Designing a minibinder against CheW

The target was the chemotaxis protein CheW from Meiothermus: MTPAAFQSIWVLRLGEAFLGVEPKALKEVLEVDQLTPVPLVPRPLLGLFAYQGQVIPLFDLSQVLNATPARPGLAALVDAAGQPLAFWIDEVVGLIRILSETRPSETPVLSGLVEEEGRLIGLLDVGRLLTYLSQEVFPPTPLLRPSLQGQVERS

The starting design was a 64-residue minibinder: SSESKRFFVDALRAAFEVEIEPGESDDEFLRRFARNATPESLKKRLPGFSDEDIREVLERLRSQ

A model of the two together, with the target as the first chain:
């Protein structure tokens, strides 16, 4: 039995999925209208954009959430241990309190599931998200060769 | 954190098609990347970024 916990989360909608994000992890909700694609990197990475002098990667989380892809345009920006990460969302539903017990989830980027106000909400764990995206976007196969280094590195 | 730094390194490797050298740490890679980067090399791979965005990105890379 989990003790009663008073935690607030931002609830975001992505297709038919609802994500809960801790307020300290959700930095901004932004309109993003231009992405620079990275041709050699597959989904879930969709591209890069600039925000306040930072290069921010933007992802499609629909596959890992087993949900319909969000429409492009509105992105959530989260901070995962100092790494800004963005992903498409359809809307910001609101800030709610978690009063129910957290149930386990097999979804890699979620720490659990809660049911509040008639919604099943996946609790996004930004640390797990960073780990998952690192493994899915940059697999151990060699995508780049040393012979391509001459464009950036001259030392 | 070390995990977030590794992620950033991997993103740069992929976006700019450069590799970590044998035995090179993430910090050493970032310093080498920042040393070699120019407004032109950044703009080539980030064509959607404005010139001001490129300048700010380069300043951040070199301030580490």
């Amino acid at each position: 039995m989990t003790p009663a916990a008073f935690q607030s989360i931002w609830v975001l909608r992505l297709g038919e999925a609802f994500l809960g994000v801790e307020p300290k992890a959700l930095k901004e909700v932004l309109e993003v209208d231009q992405l620079t694609p990275v041709p050699l990197v597959p989904r879930p990475l969709l591209g890069l954009f600039a925000y306040q002098g930072q290069v921010i990667p933007l992802f499609d989380l629909s596959q890992v959430l087993n949900a319909t892809p969000a429409r492009p345009g509105l992105a959530a920006l989260v901070d995962a241990a100092g790494q800004p990460l963005a992903f498409w969302i359809d809307e910001v539903v609101g800030l709610i309190r978690i009063l129910s017990e957290t149930r386990p989830s097999e979804t890699p980027v979620l720490s659990g599931l809660v049911e509040e106000e008639g919604r099943l909400i996946g609790l996004l764990d930004v640390g797990r998200l960073l780990t998952y995206l690192s493994q899915e976007v940059f697999p151990p196969t060699p995508l780049l060769r040393p012979s391509l280094q001459g464009q950036v590195e001259r030392s | 954190s070390s995990e977030s730094k590794r992620f950033f390194v991997d993103a740069l490797r992929a976006a700019f098609e450069v590799e970590i050298e044998p035995g090179e740490s993430d910090d050493e890679f970032l310093r080498r990347f920042a040393r070699n980067a120019t407004p032109e090399s950044l703009k080539k791979r980030l064509p959607g970024f404005s010139d001001e965005d490129i300048r700010e990105v380069l300043e951040r890379l070199r301030s580490q």

The site had two main parts. Binder helix 1, centred on F7, lay against a largely hydrophobic patch that included target F59, L85, L130, L133 and F138. Binder F49, in a loop, joined helix 4 in covering the target strands around L48, A50 and V55, while the same loop reached target T36. All structures and binding outcomes here were computed, and none was measured.

Round 1. The starting design, as the current lead, received E3W and R45H. Binder E3, in helix 1, lay against target L130 and T131 and hydrogen-bonded to T131, while R45, in helix 3, grazed target T36. Computationally, the binder carrying both mutations bound less favorably than the lead. W3 contacted L130 and S134, the hydrogen bond disappeared, and the pose shifted, with binder F7 trading target L85 and L133 for P57. The bulky indole may have displaced the helix.

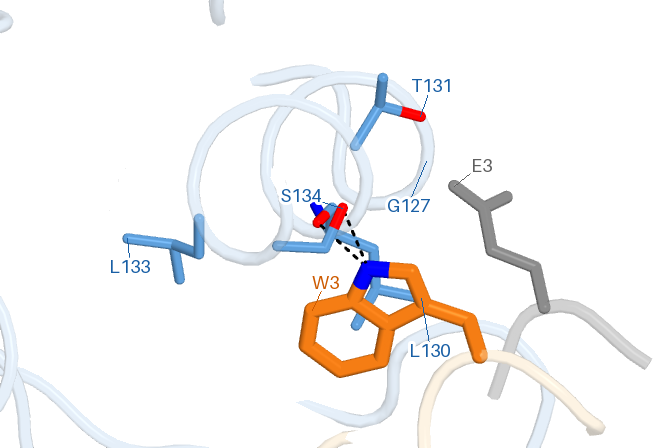
Binder mutation E3W, with the old side chain gray, the new one orange, and target residues including L130, T131 and S134 blue. The close-ups each come from a single predicted structure, whose polar contacts are dashed; the text follows the consensus of the predictions, so the two can differ.

Round 2. S4V and F16M both altered helix 1. Binder S4 touched target Q83 and hydrogen-bonded to the A81 backbone; F16 had no lasting target contact. With these in place, the binder was predicted to underperform the current lead. V4 met target A81, Q83 and L130, but binder F7 lost target L85. A branched side chain might have crowded position 4, or M16 might have weakened the binder's own packing.

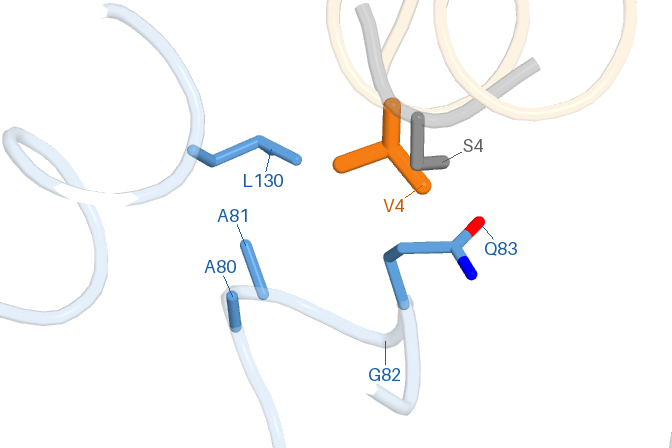
S4V beside target A81, Q83 and L130.

Round 3. N36S changed a helix 2 residue that stayed off the target, and L46R a loop residue that brushed target T36 and L48. For this variant, predicted affinity fell sharply relative to the current lead. No reliable binding pose emerged, so there were no new contacts to interpret. One possibility is that the leucine supported the binding loop in a way that a charged arginine could not.

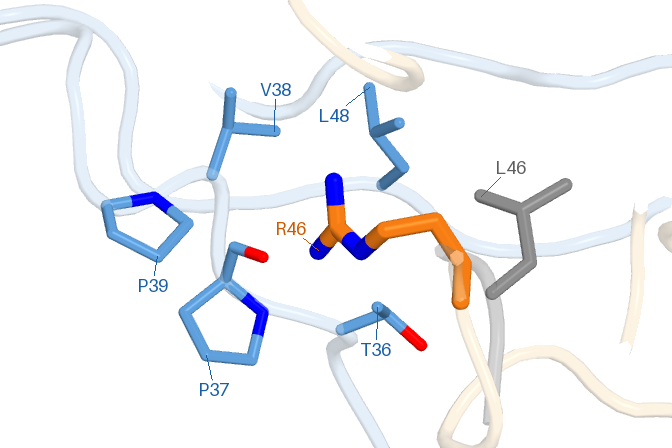
L46R, overlaid on the earlier design's pose, near target T36, V38 and L48.

Round 4. A14L enlarged a helix 1 alanine that rested on target F138. Against the target, the variant performed worse than the current lead in the predictions. L14 kept F138 and reached target V41, but binder E17 lost its contact with target L40. The extra hydrophobic bulk apparently came at the expense of the neighboring fit.

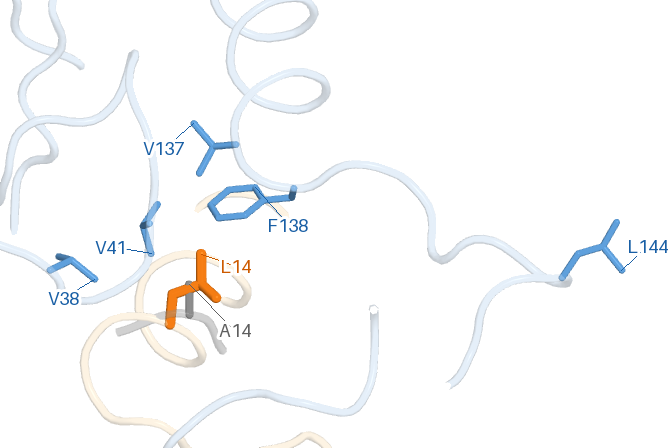
A14L among target V38, V41, V137 and F138.

Round 5. F33L replaced a helix 2 phenylalanine that had no persistent contact with CheW. Following this mutation, the binder was expected to bind less tightly than the current lead. L33 also stayed off the target, yet binder F7 gained target P57 and binder A14 lost target F138. This suggests an indirect effect, with the aromatic ring helping to position helix 1 from within the binder.

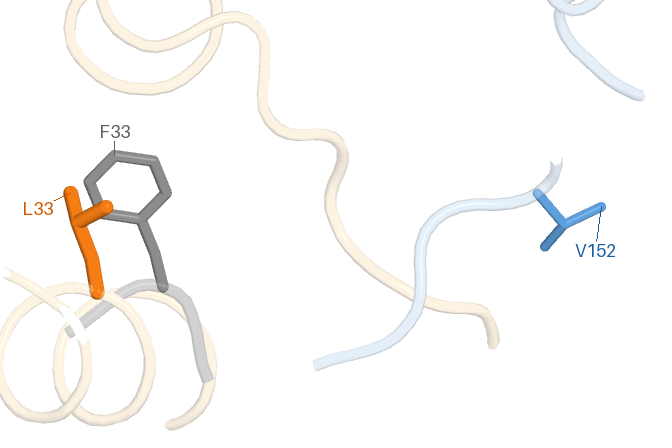
F33L shown with target V152.

Round 6. S25T and G48H both fell in loops. Binder S25 lay outside the interface, whereas G48 hydrogen-bonded through its backbone to target T36. Computationally, the double mutant bound far more favorably than the current lead and replaced it. H48 lay along target Q34, L35 and T36 and hydrogen-bonded to T36, while T25 remained uninvolved. A polar ring can both cover and bond to such an edge, making histidine the likelier contributor, though it was not tested alone.

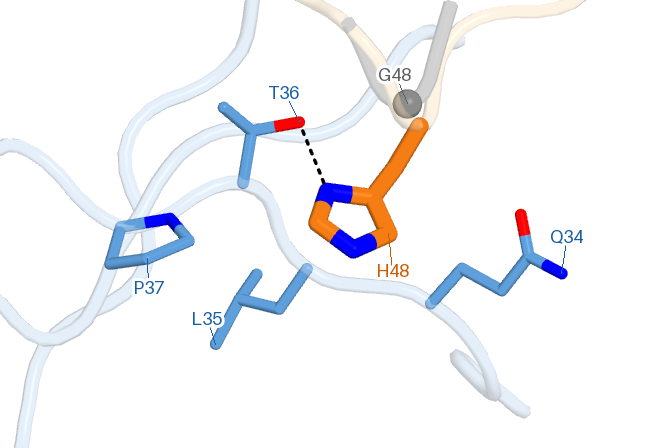
G48H alongside target Q34, L35 and T36.

Round 7. F7Y was paired with E19Q. Binder F7 nestled among target P57, F59, Q83, L85, L130, L133, S134 and F138, while the loop residue E19 just reached target R145. With both mutations in place, the modelled binder fell far short of the current lead. Y7 lost L85 and L133, Q19 made no lasting contact, and binder L46 settled against target T36. Tyrosine's hydroxyl was probably costly to bury in so hydrophobic a pocket.

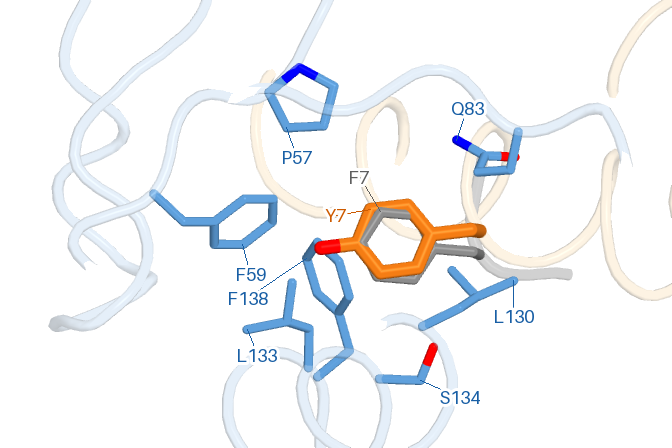
F7Y surrounded by target P57, F59, L130, L133 and F138.

Round 8. D10T and P47I altered a helix 1 aspartate lying against target F138 and a loop proline that skimmed target T36. The variant was predicted to perform worse against CheW than the current lead. Both new residues kept those contacts, but binder H48 lost its hydrogen bond to T36. Proline restricts the backbone, so it may have held the adjacent histidine in a useful orientation.

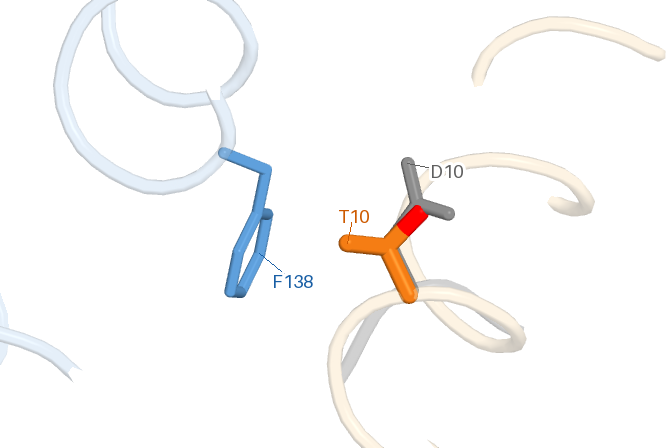
D10T next to target F138.

Round 9. E56K reversed the charge of a helix 4 residue that only brushed target Q52 and G53. Following the mutation, the binder was expected to bind about as tightly as the current lead, which was retained. K56 made glancing contact with G53. Charge seemed to matter little at this peripheral position, where the nearby target residues were neutral.

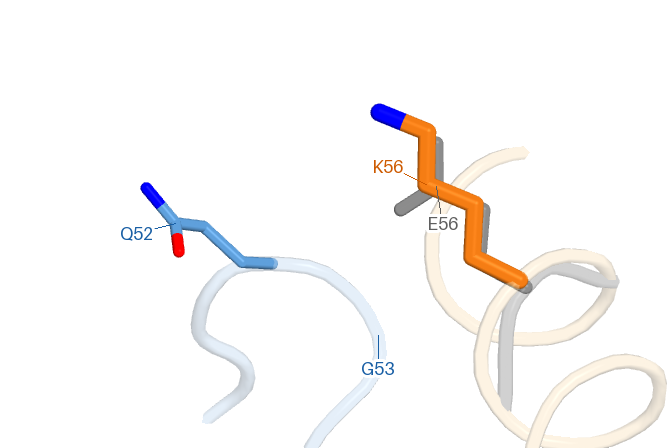
E56K near target Q52 and G53.

Round 10. S4A came with I20L. Binder S4 still touched target Q83 and hydrogen-bonded to the A81 backbone, while I20 occupied a loop outside the interface. For this variant, predicted affinity rose, and it became the current lead. A4 kept Q83 without the hydrogen bond, and L20 stayed off the target, so the contacts did not explain the gain. Alanine may have stabilized helix 1, or leucine may have improved internal packing.

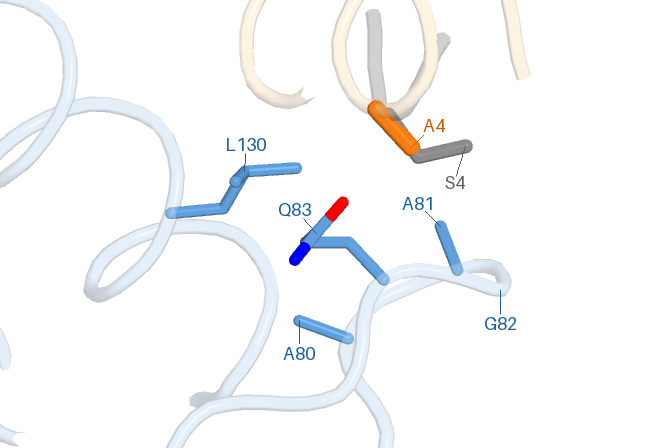
S4A beside target A81, G82 and Q83.

Round 11. E3I was combined with E19Q. Binder E3 contacted target L130 and hydrogen-bonded to T131, and E19 now grazed target L148. Against the target, the variant's computed performance was worse than the current lead's. I3 retained only L130, and Q19 had no steady partner. As with tryptophan in round 1, a hydrophobic replacement gave up the T131 bond, a plausible cost, although the mutation at position 19 could have contributed.

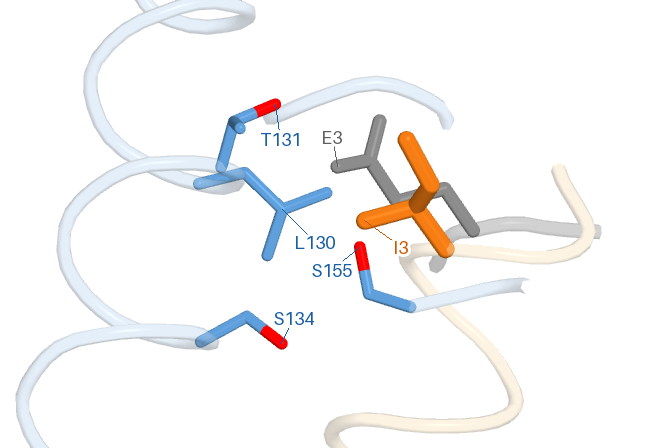
E3I with target L130, T131 and S134.

Round 12. R45T and V57Q changed a helix 3 arginine at the fringe of target T36 and a helix 4 valine seated on target G53 and V55. Computationally, the binder carrying them bound much less favorably than the current lead, and it could not be placed on CheW with confidence. A longer, polar glutamine may have suited the small nonpolar contact poorly, but a structural role for the arginine could not be excluded.

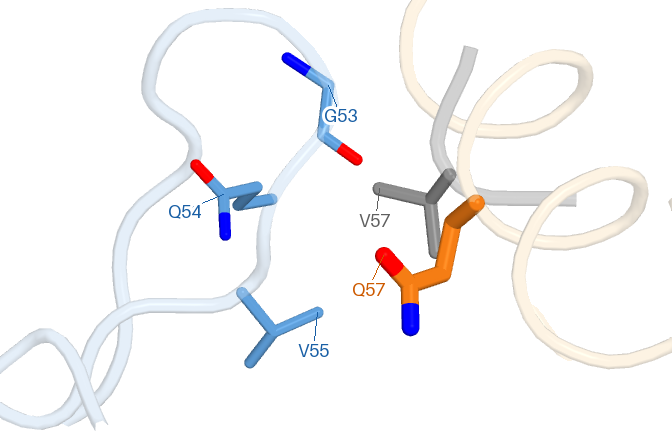
V57Q near target G53, Q54 and V55.

Round 13. A4S restored the original serine, together with R60Y in helix 4. Binder A4 touched target Q83, and R60 lay across target G53 and Q54. With this pair in place, the binder was predicted to underperform the current lead by a wide margin. S4 regained its bond to the target A81 backbone, while Y60 kept only Q54. A rigid ring may have followed this surface less well than flexible arginine, and losing alanine may have added to the cost.

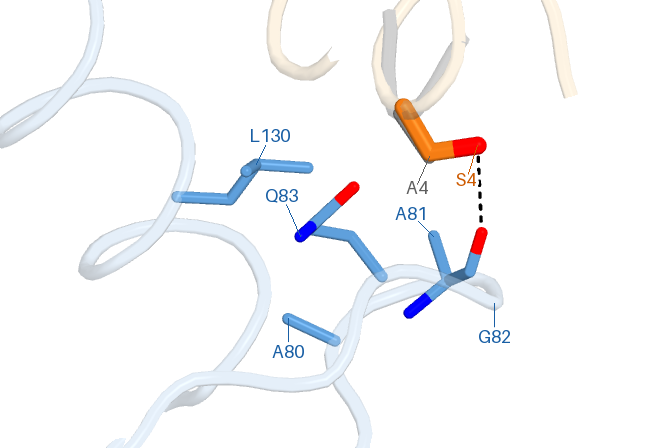
A4S beside target A81, Q83 and L130.

Round 14. A14R accompanied E19D. By now binder A14 only lightly touched target V38, V41 and F138, as E19 did target L148. For this variant, computed affinity dropped far below that of the current lead. R14 pressed against V41 and F138, D19 made no lasting contact, and binder H48 lost its packing against target T36. Together with A14L, this suggested little tolerance for bulk at position 14, perhaps still less for charge among nonpolar neighbors.

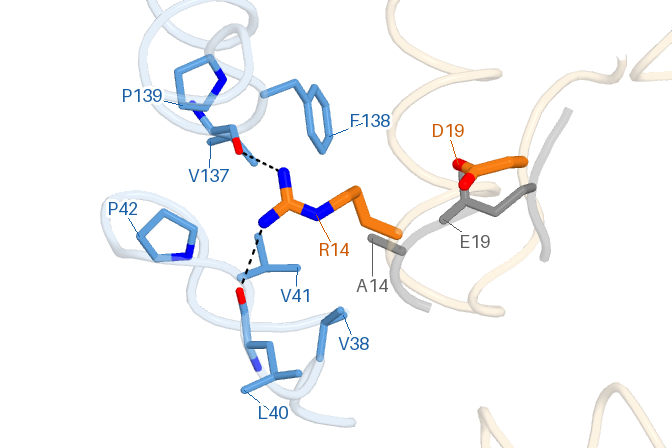
A14R and E19D with target V38, L40, V41 and F138.

Round 15. D10A was tried with the reversion H48G. Binder D10 rested on target F138, while H48 covered target Q34, L35 and T36 and hydrogen-bonded to T36. Against CheW, the variant was predicted to perform worse than the current lead. A10 still touched F138, but G48 offered only a backbone hydrogen bond to T36. That agreed with round 6 on the likely value of histidine, again without isolating it.

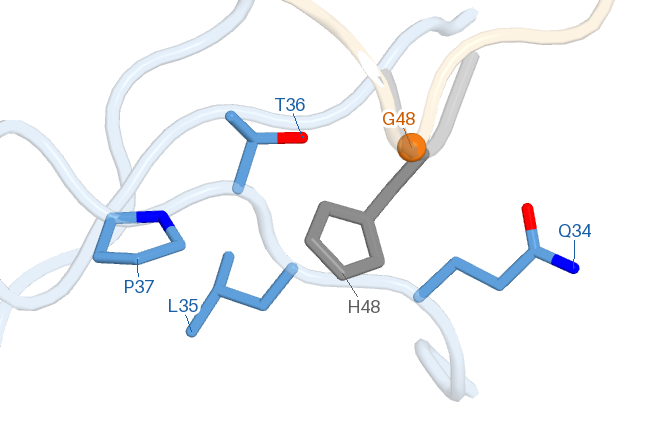
H48G alongside target Q34, L35 and T36.

Round 16. A11L enlarged a helix 1 alanine that contacted target F138. Following this single mutation, the binder was expected to bind more tightly, and it became the current lead. L11 kept F138 and reached target L48 and P57, although binder F7 lost target F59. Leucine probably filled hydrophobic space between the two parts of the site, where alanine had been too short.

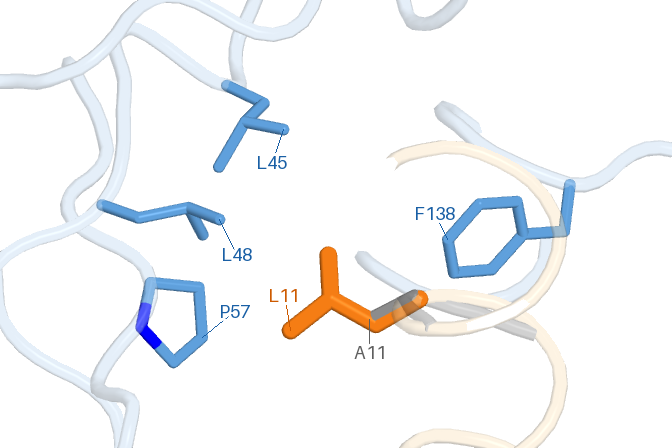
A11L among target L45, L48, P57 and F138.

The best design overall carried S4A, A11L, I20L, S25T and G48H, and was predicted to bind far better than the start, with a confidently modelled interface: SSEAKRFFVDLLRAAFEVELEPGETDDEFLRRFARNATPESLKKRLPHFSDEDIREVLERLRSQ

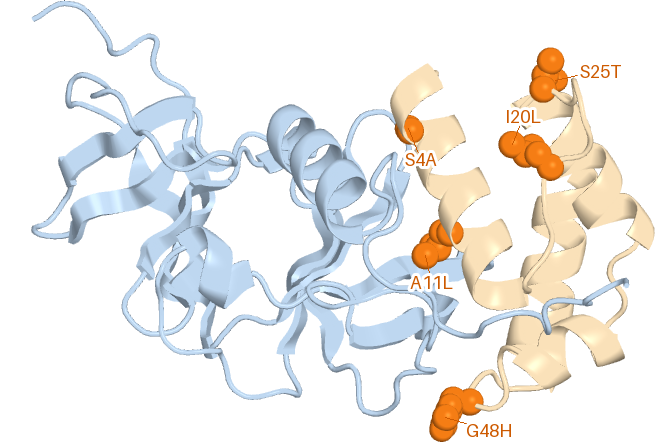
The final complex, with the target pale blue, the binder pale orange, and side chains that differ from the start as orange spheres.

On CheW's hydrophobic patch, the predictions favored phenylalanine at binder position 7, facing target L85, L130 and L133, and leucine at position 11, reaching target L48, P57 and F138. Binder F49 covered the neighboring strands, though it was never varied. At the edges, the favored designs offered hydrogen-bonding side chains: glutamate at position 3 for target T131, and histidine at position 48 for the target loop from Q34 to T36. They also kept binder D10 against target F138, and binder V57 and R60 over target G53 to V55. Apart from the leucine, these preferences rested on paired mutations and are correspondingly less certain.

The predictions argued against adding bulk indiscriminately. Leucine helped at binder position 11 but hurt one helical turn away at 14, and the best design had alanine at both 4 and 14. Variants with a hydroxyl on the ring at 7, hydrophobic residues at 3, or a polar residue at 57 also fared worse. Finally, the predictions favored preserving binder F33, and possibly L46 and P47, which had little or no contact with CheW but may have held the binding surface in shape.